Q: The target is restriction endonuclease subunit S from unclassified Methylococcaceae, possibly just one domain of it.

Target sequence: MDEDILNLPIPILPQAQQLQIQQKITESFELRKQSKQLLENAKRAVEIAIEQDESKAIQWLDAQLV

Starting antibody Fv, heavy chain (HC) and light chain (LC), each numbered sequentially: VH: QVQLVQSGAEVKKPGSSVKVSCKASGGTSGMDIFSWVRQAPGQGLEWMGWISAYTGSTNYAQKFQGRVIITADESSNTAYMELNSLKSEDTAVYYCAKNNFDYDSDGVYRVTIPFAIWGQGTMVTVSS VL: DIVLTQTPLSLPVSLGDQASISCRSSQSVVDSNGDTNFHWYLQKPGQSPKLLIYKVSNRLSGVPDRFSGSGSGTDFTLKISRVEAEDLGVYFCSQKDPFGAITFGAGTKLELK

Predicted structure:
């Protein structure tokens, strides 16, 4: 499960930004292990990070815990 | 098992600030979200915002944006809510609440129980 | 913000009655995962609110089975099959939007006739 997060398809962005987004997503998922919707939430979080920013993606992931 | 204990009642003057603490005891889940909700005398519940204790992300209700600051200290399992520029309308009981987790019926996946645990409330009175 | 409208605001009952409380949202509260983040709370006099039912119909552990939640889309209902004295208080509905912004209904006071 956790390894699958690192293989998510990430749209084309500057490489440094892609790595930063991926790192923040991975850190968040180490805290959210064993969710039934883990893969779908990871995909959605990456979309939000690209459409808006990484801060919004983390906020959205945390919002799933509220 | 998990309990939320809030700091004591406060009396404040208009224009000042208040900072209320909320300490979780009895263990943590590793993904704690602390929410703050207030209730003016005789009124309903009003959500103010939340913080993730581990990521630091926040969401504030639009009404309080710019006046409320929610923080957390992961090492002490404590969240704080600071409300600035107090007015008499801010007289209320301030509650913290926290998520909890359980497992689904198969025992395989964690499920989140929202607002599962509430603190005892902190009365904040704003008067001249 | 999503507005939750509770009806009735006051519900006088006799012990043993059925009670039904309605909450209507101004928008759908179904998220992108298909979850309906709609919840019910009870606040007894002088106490903190307590969660009763989460995600429409899931009773929290320890909540009696005389409480049931139902609904979909924008229309939600809490029912109590046989009201007991411990059920008196104010019931609030709530919802969470996709980014975690939360709103509450105005509350329904369940009280003795």

A: All structures and outcomes here come from computation, not experiment.

Q: If you tried HC Arg110 to Lys, what outcome would you anticipate?

A: Essentially no change in predicted binding. This CDR-H3 arginine only grazes target Lys33, Gln34 and Ser35. Lysine packs against Lys33 but brings like charges together, which may cancel any gain.

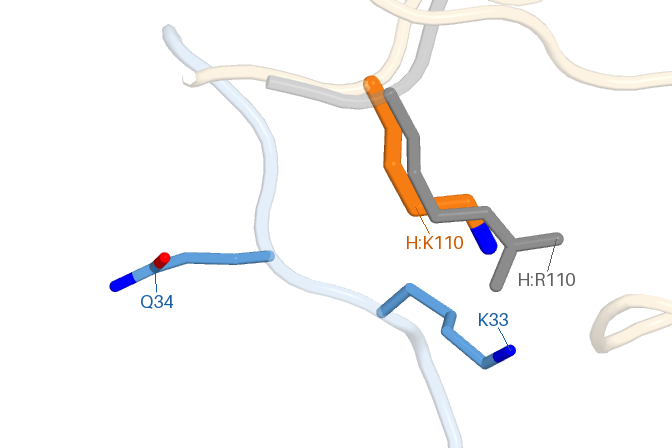
HC Arg110 to Lys near target Lys33 and Gln34, with the old side chain gray, the new one orange and target residues blue. These views use one predicted model apiece and draw its polar contacts as dashes; only those that persist from model to model count as bonds in the text.

Q: Judge LC Phe99 to Trp: does predicted binding drop?

A: No, it climbs, making this the best design so far. Both rings sit in CDR-L3 against target Ile48, Lys56 and Trp60. The larger indole probably covers more of that mostly nonpolar surface.

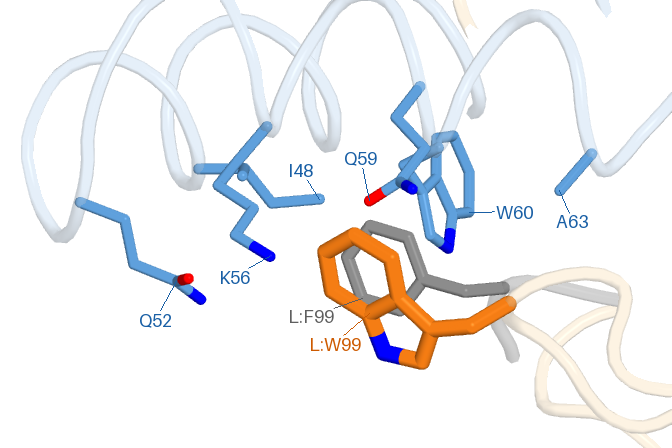
LC Phe99 to Trp beside target Ile48, Lys56 and Trp60.

Q: With Trp99 carried forward, could HC Arg110 to Lys boost affinity?

A: No, predicted binding stays level. Either side chain merely brushes target Gln34, and a new contact between HC Ser57 and target Gln59 brings no clear benefit. Arginine stays.

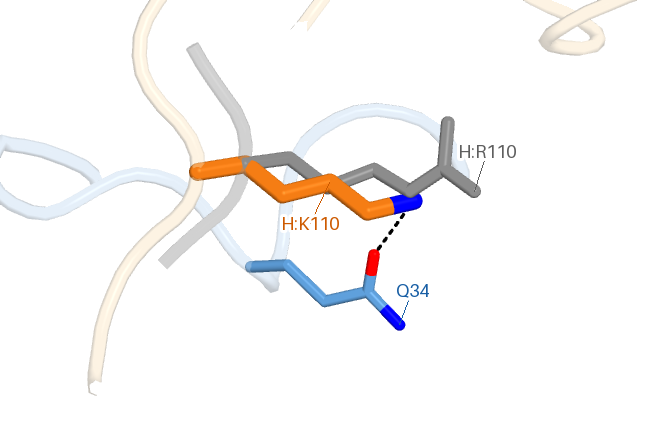
HC Arg110 to Lys near target Gln34.

Q: Is HC Pro114 to Arg predicted to strengthen or weaken binding?

A: To weaken it. This CDR-H3 proline hardly reaches target Val66, while arginine rests against it, and HC Ser57 again meets target Gln59. Added contact doesn't explain a loss; perhaps the loop needs proline's rigidity.

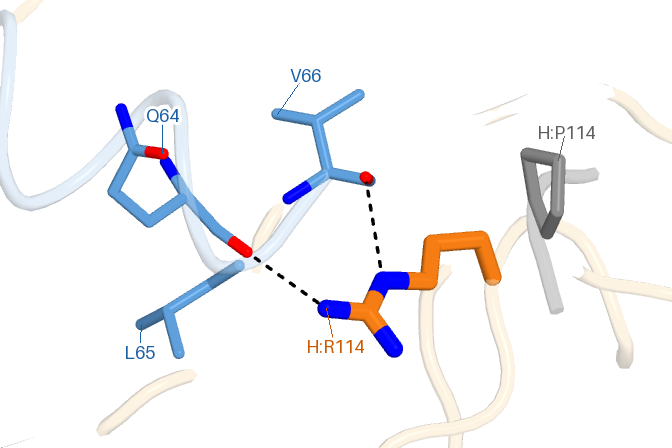
HC Pro114 to Arg near target Leu65 and Val66.

Q: What would you anticipate from HC Met31 to Tyr, HC Asp102 to Glu, LC Asn33 to Asp and LC Trp99 to Phe together?

A: A decline in predicted binding. In CDR-L1, Asp33 loses asparagine's hydrogen bond to target Asn41 and only skims target Gln37. LC Phe99 keeps the same partners but undoes the earlier gain. HC Tyr31 lies against target Leu65 as methionine does, and HC position 102 has no stable contact either way. The light-chain changes are plausible causes, though neither is isolated here.

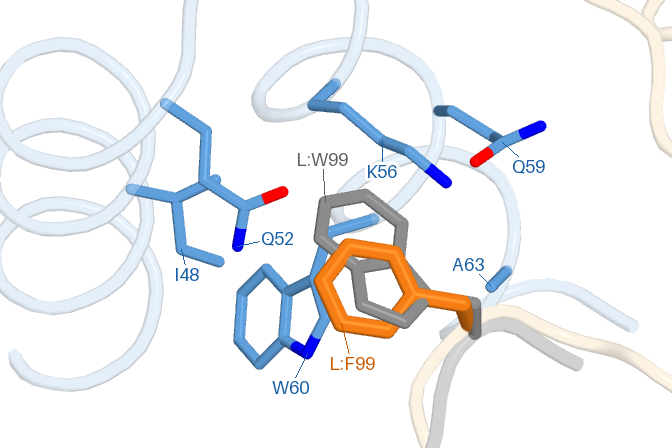
LC Trp99 to Phe beside target Ile48, Lys56 and Trp60.

Q: Judge HC Ser57 to Asp with HC Tyr109 to Ile: does predicted binding drop?

A: Yes, steeply, and the complex can no longer be modelled reliably. In the best design so far, Ser57 in CDR-H2 hydrogen-bonds to target Asp62, and Tyr109 in CDR-H3 leans on target Gln34. An aspartate facing Asp62 could be repelled, but the two mutations can't be separated.

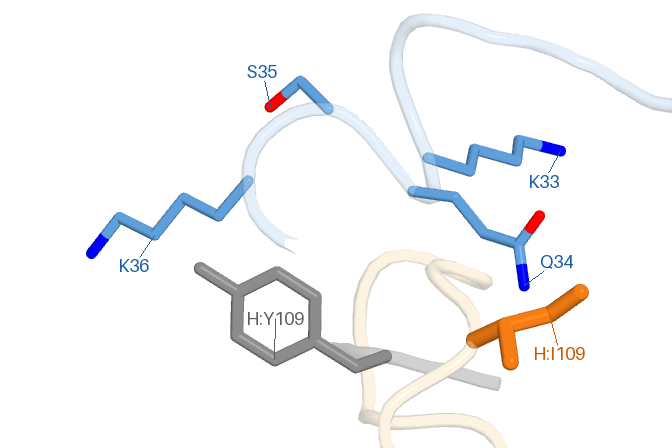
HC Tyr109 to Ile near target Lys33, Gln34, Ser35 and Lys36.

Q: Could HC Tyr54 to Arg with LC Ser32 to Arg boost affinity?

A: Yes, predicted binding rises, and both carry forward. Neither original residue holds a steady contact, nor does HC Arg54. LC Arg32, however, reaches from CDR-L1 to target Arg44 and Trp60. Arginine can lie favorably against an aromatic ring, which may outweigh the like charge of Arg44, although the gain belongs to the pair.

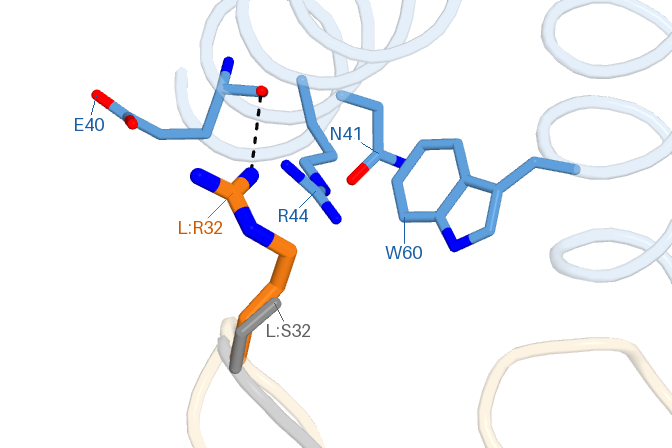
LC Ser32 to Arg near target Glu40, Arg44 and Trp60, with the old binder laid onto the new pose.

Q: Are HC Asp104 to Phe, Ser105 to Trp, Tyr109 to Leu and Val111 to His together predicted to strengthen or weaken binding?

A: Neither; it stays about the same. In CDR-H3, Phe104 removes a negative charge beside target Glu27 and covers target Glu27, Glu30 and Leu31. Position 105 switches its hydrogen bond from target Lys24 to Glu27. Meanwhile, Leu109 loosens its hold on target Gln34, and His111 loses valine's faint contact there. Gains and losses may offset, and none is kept.

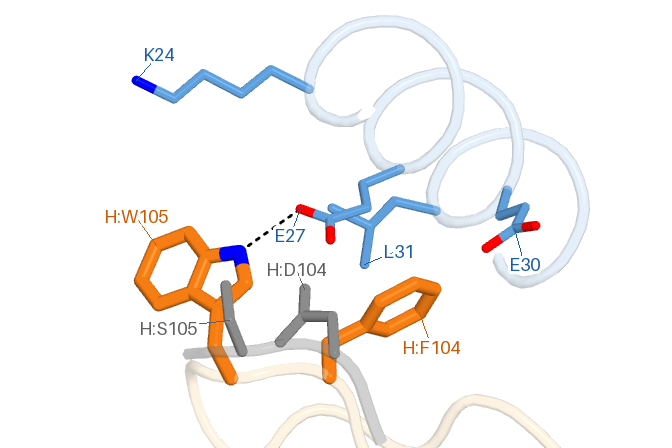
HC Asp104 to Phe and Ser105 to Trp near target Lys24, Glu27, Glu30 and Leu31.

Q: What would you anticipate from HC Arg110 to Lys on the current design?

A: Essentially no predicted change. Position 110 now hydrogen-bonds to target Gln34 through its backbone, which either residue can supply. HC Ser57 picks up target Gln59, without evident effect.

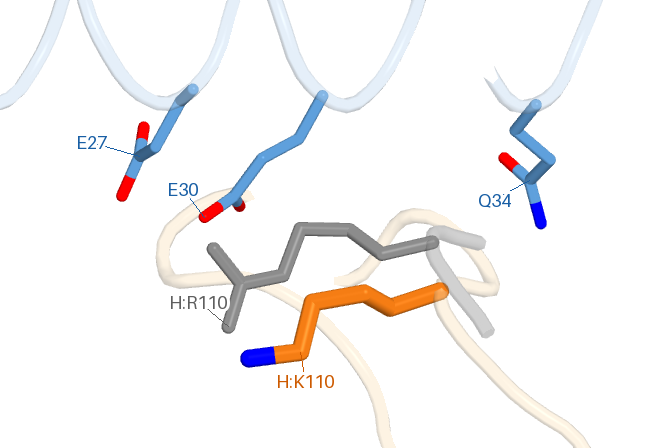
HC Arg110 to Lys near target Glu27, Glu30 and Gln34.

Q: Judge HC Ser52 to Arg, HC Ser105 to His, LC Lys96 to Leu and LC Trp99 to Ile together: does predicted binding drop?

A: Yes, sharply, with no trustworthy placement on the target. Beforehand, HC Ser52 sits against target Asp62, and HC Ser105 hydrogen-bonds to target Lys24. LC Lys96 bonds to the backbone of target Ala63 and Val66, which leucine's side chain cannot do, and isoleucine lacks LC Trp99's broad ring. Several anchors change at once, so the cause is unresolved.

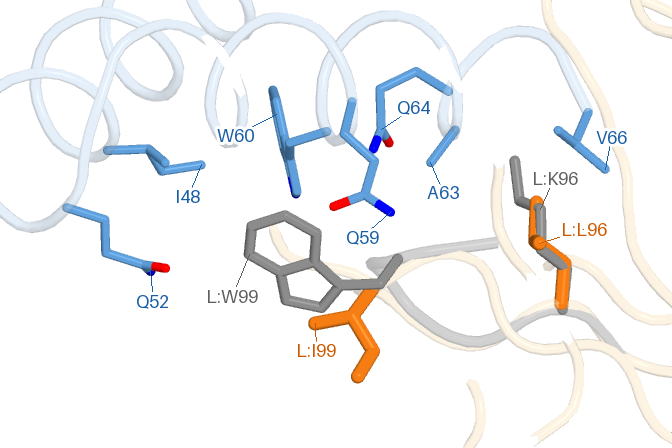
LC Trp99 to Ile and Lys96 to Leu near target Ile48, Trp60, Ala63 and Val66, with the variant laid onto the earlier pose.

Q: Could HC Asn59 to Ile boost affinity?

A: No, predicted binding falls. Isoleucine presses on target Gln59, which this CDR-H2 asparagine scarcely reaches. HC Ser52, Phe101 and Phe115 gain contacts with target Asp62, Leu65 and Val66, respectively. But LC Lys96 loses its hydrogen bond to the Val66 backbone, which may matter more.

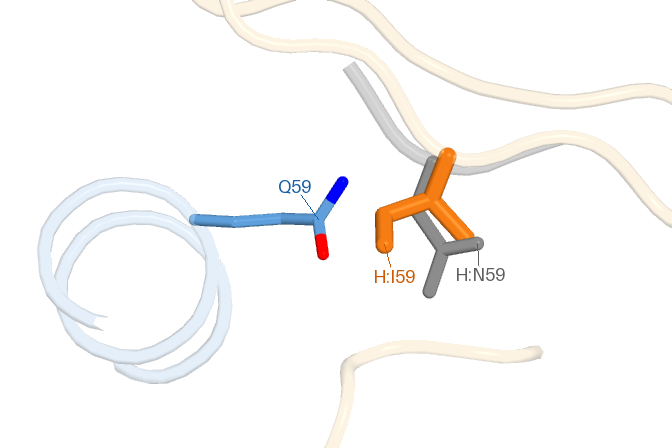
HC Asn59 to Ile beside target Gln59.

Q: Is LC Phe38 to Leu predicted to strengthen or weaken binding?

A: Neither. This CDR-L1 position has no lasting target contact with either residue. HC Arg110 loses its backbone bond to target Gln34 at no apparent cost, and phenylalanine stays.

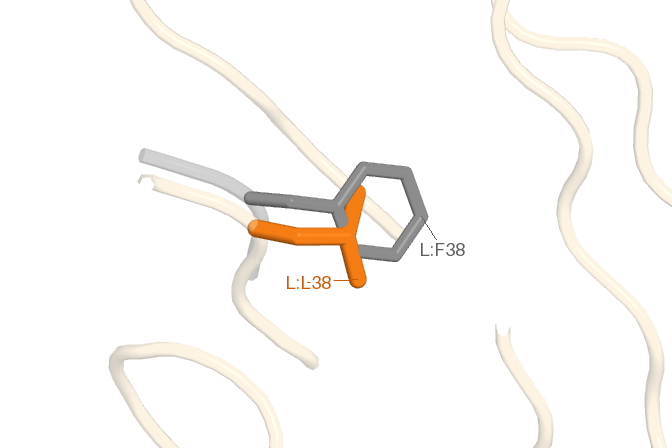
LC Phe38 to Leu, with no target residue close enough to draw.

Q: What would you anticipate from HC Met31 to Lys, HC Asp104 to Lys, HC Thr112 to Leu and LC Asp35 to Asn together?

A: A predicted improvement, and all four join the best design so far. HC Lys104 makes no steady contact but removes the acid next to target Glu27. HC Ser105 and Val108 now settle against Glu27, and HC Tyr109 against target Glu30, suggesting that repulsion is relieved. HC Lys31 and Leu112 keep the contacts with target Leu65, and leucine may suit that nonpolar partner better than threonine. LC Asn35 gives up a hydrogen bond to target Gln37. No single mutation can take the credit.

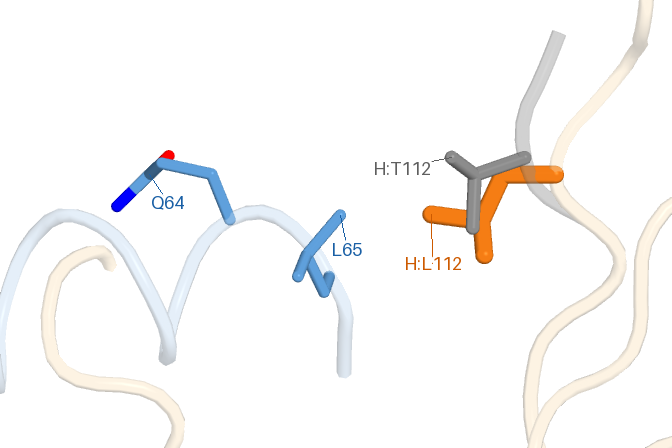
HC Thr112 to Leu beside target Gln64 and Leu65.

Q: Judge HC Ser57 to Asp, HC Asn99 to Asp, HC Tyr109 to Phe and LC Gly100 to Arg together: does predicted binding drop?

A: Yes, heavily, leaving no dependable model of the complex. Asp57 again replaces a hydrogen-bond partner of target Asp62 with a like charge. HC Asn99 normally bonds to the backbone of target Leu65, and aspartate lacks its donor group. Tyr109 lies on target Glu27 and Glu30, while LC Gly100 skirts target Ala63 and Val66, where arginine might not fit. Asp57 is a recurring suspect but is never tested alone.

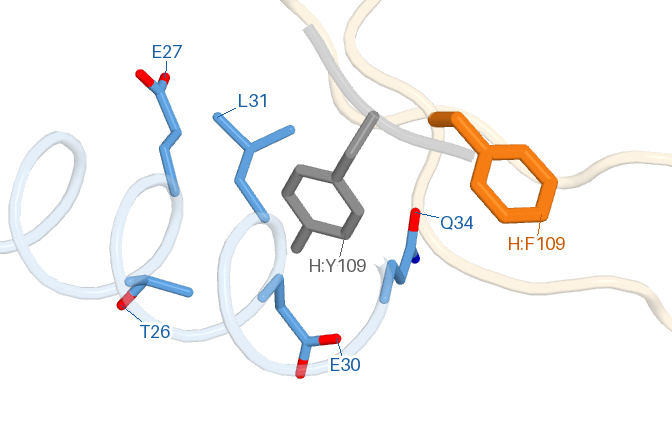
HC Tyr109 to Phe near target Glu27, Glu30 and Gln34, with the variant laid onto the earlier pose.

Q: Could HC Ser52 to Asp with HC Thr55 to Leu boost affinity?

A: No, predicted binding falls a long way. Asp52 puts a negative charge against target Asp62, while Leu55 loses threonine's hydrogen bond to Asp62 and most of its contact with target Ile58. Some contacts form elsewhere, but LC Arg32 loses a salt bridge it has by now with target Glu40, and LC Trp99 leaves target Gln59. Asp62 seems to prefer small hydroxyl-bearing neighbors.

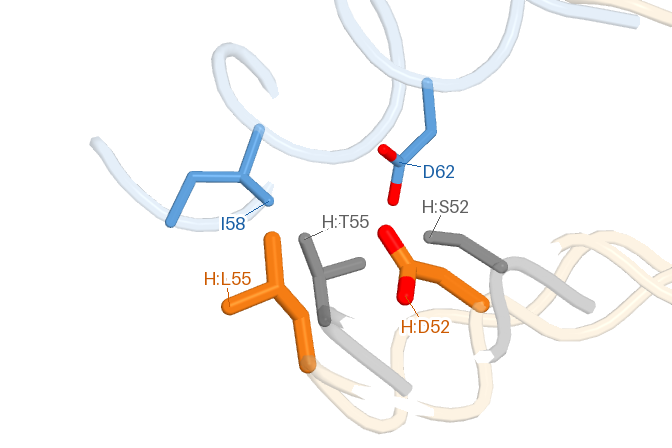
HC Thr55 to Leu and Ser52 to Asp beside target Ile58 and Asp62.

Q: Are HC Ile33 to Pro, Asn59 to Trp, Arg110 to Lys and Leu112 to Ile together predicted to strengthen or weaken binding?

A: To weaken it. Pro33 in CDR-H1 still meets target Leu65 and Val66, Lys110 keeps its backbone bond, and Trp59 adds packing on target Gln59. However, Ile112 and HC Lys31 both lose Leu65, and HC Val108 leaves target Glu27. These losses may outweigh the gains, which include a salt bridge from HC Arg54 to target Asp62.

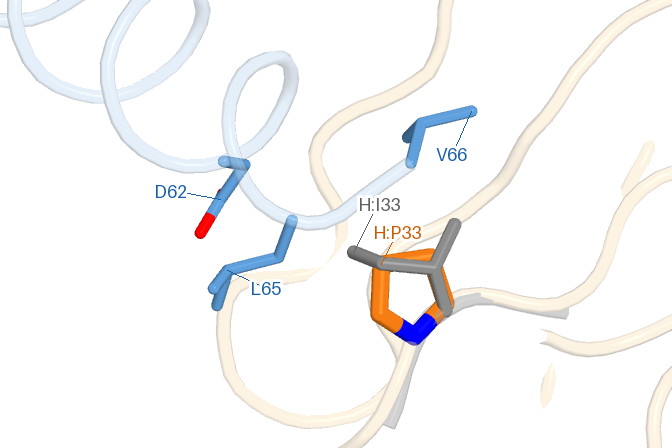
HC Ile33 to Pro near target Asp62, Leu65 and Val66.

Q: What would you anticipate from HC Thr58 to Val, HC Ser105 to Leu, LC Asn35 to Leu and LC Trp99 to Phe together?

A: A predicted decline. LC Phe99 only grazes target Trp60 and Ala63, whereas tryptophan spans target Ile48, Lys56, Gln59 and Trp60. HC Leu105 gains target Leu31 but loses serine's hydrogen bond to target Glu27. HC Val58 keeps its backbone bond to Gln59, and LC Leu35 rests on target Gln37. The smaller ring is a likely contributor, given the round that tests position 99 alone.

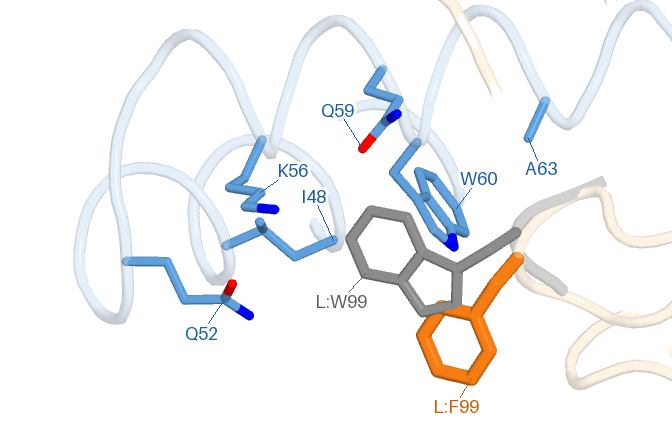
LC Trp99 to Phe near target Ile48, Lys56, Gln59 and Trp60.

Q: Judge HC Val108 to Ile: does predicted binding drop?

A: No, it holds steady. The slightly larger CDR-H3 side chain keeps target Glu27 but loses target Leu31, apparently a minor contact. Valine stays.

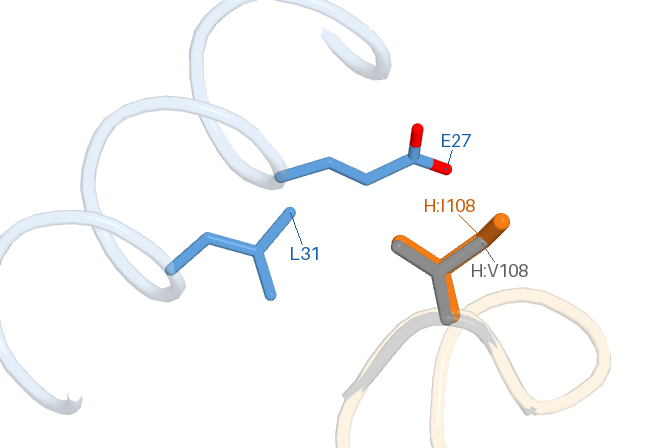
HC Val108 to Ile near target Glu27 and Leu31.

Q: Which design is best overall?

A: The one combining HC Lys31, Arg54, Lys104 and Leu112 with LC Arg32, Asn35 and Trp99. It has a confidently modelled interface and is predicted to bind far better than the start.

Final sequence: VH: QVQLVQSGAEVKKPGSSVKVSCKASGGTSGKDIFSWVRQAPGQGLEWMGWISARTGSTNYAQKFQGRVIITADESSNTAYMELNSLKSEDTAVYYCAKNNFDYKSDGVYRVLIPFAIWGQGTMVTVSS VL: DIVLTQTPLSLPVSLGDQASISCRSSQSVVDRNGNTNFHWYLQKPGQSPKLLIYKVSNRLSGVPDRFSGSGSGTDFTLKISRVEAEDLGVYFCSQKDPWGAITFGAGTKLELK

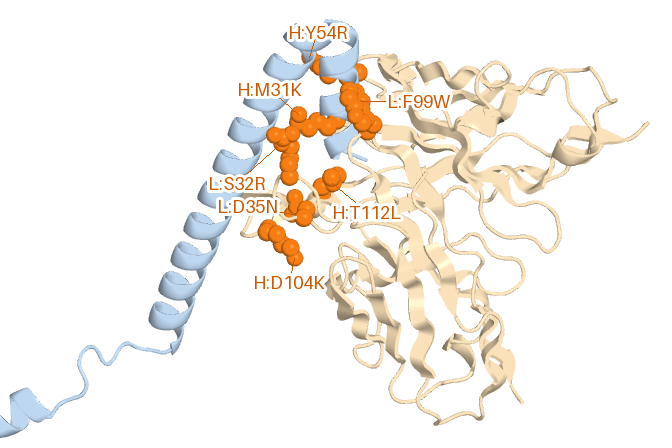
The final complex, with the target pale blue, the binder pale orange and side chains that differ from the start as orange spheres.

Q: What does this target want from a binder?

A: The predictions favor a large aromatic at LC 99 against target Ile48, Lys56, Gln59 and Trp60; tryptophan there is the only gain isolated to one mutation. Nearby, LC Arg32 pairs with target Glu40 and lies on Trp60, while LC Asn33 hydrogen-bonds to target Asn41.

Target Asp62 appears to suit small hydroxyl side chains at HC 52, 55 and 57. Target Leu65 and Val66 take nonpolar packing from HC Ile33, Trp50 and Leu112 and LC Ile102, with HC Asn99 and LC Lys96 bonding to the backbone of that stretch. Around target Glu27 and Glu30, the favored design has HC Ser105, Val108 and Tyr109, and no acid at HC 104.

The predictions argue against acids facing target Asp62, smaller side chains at LC 99, bulky nonpolar residues at HC 59 and arginine in place of HC Pro114, though several of these lessons come from combined mutations.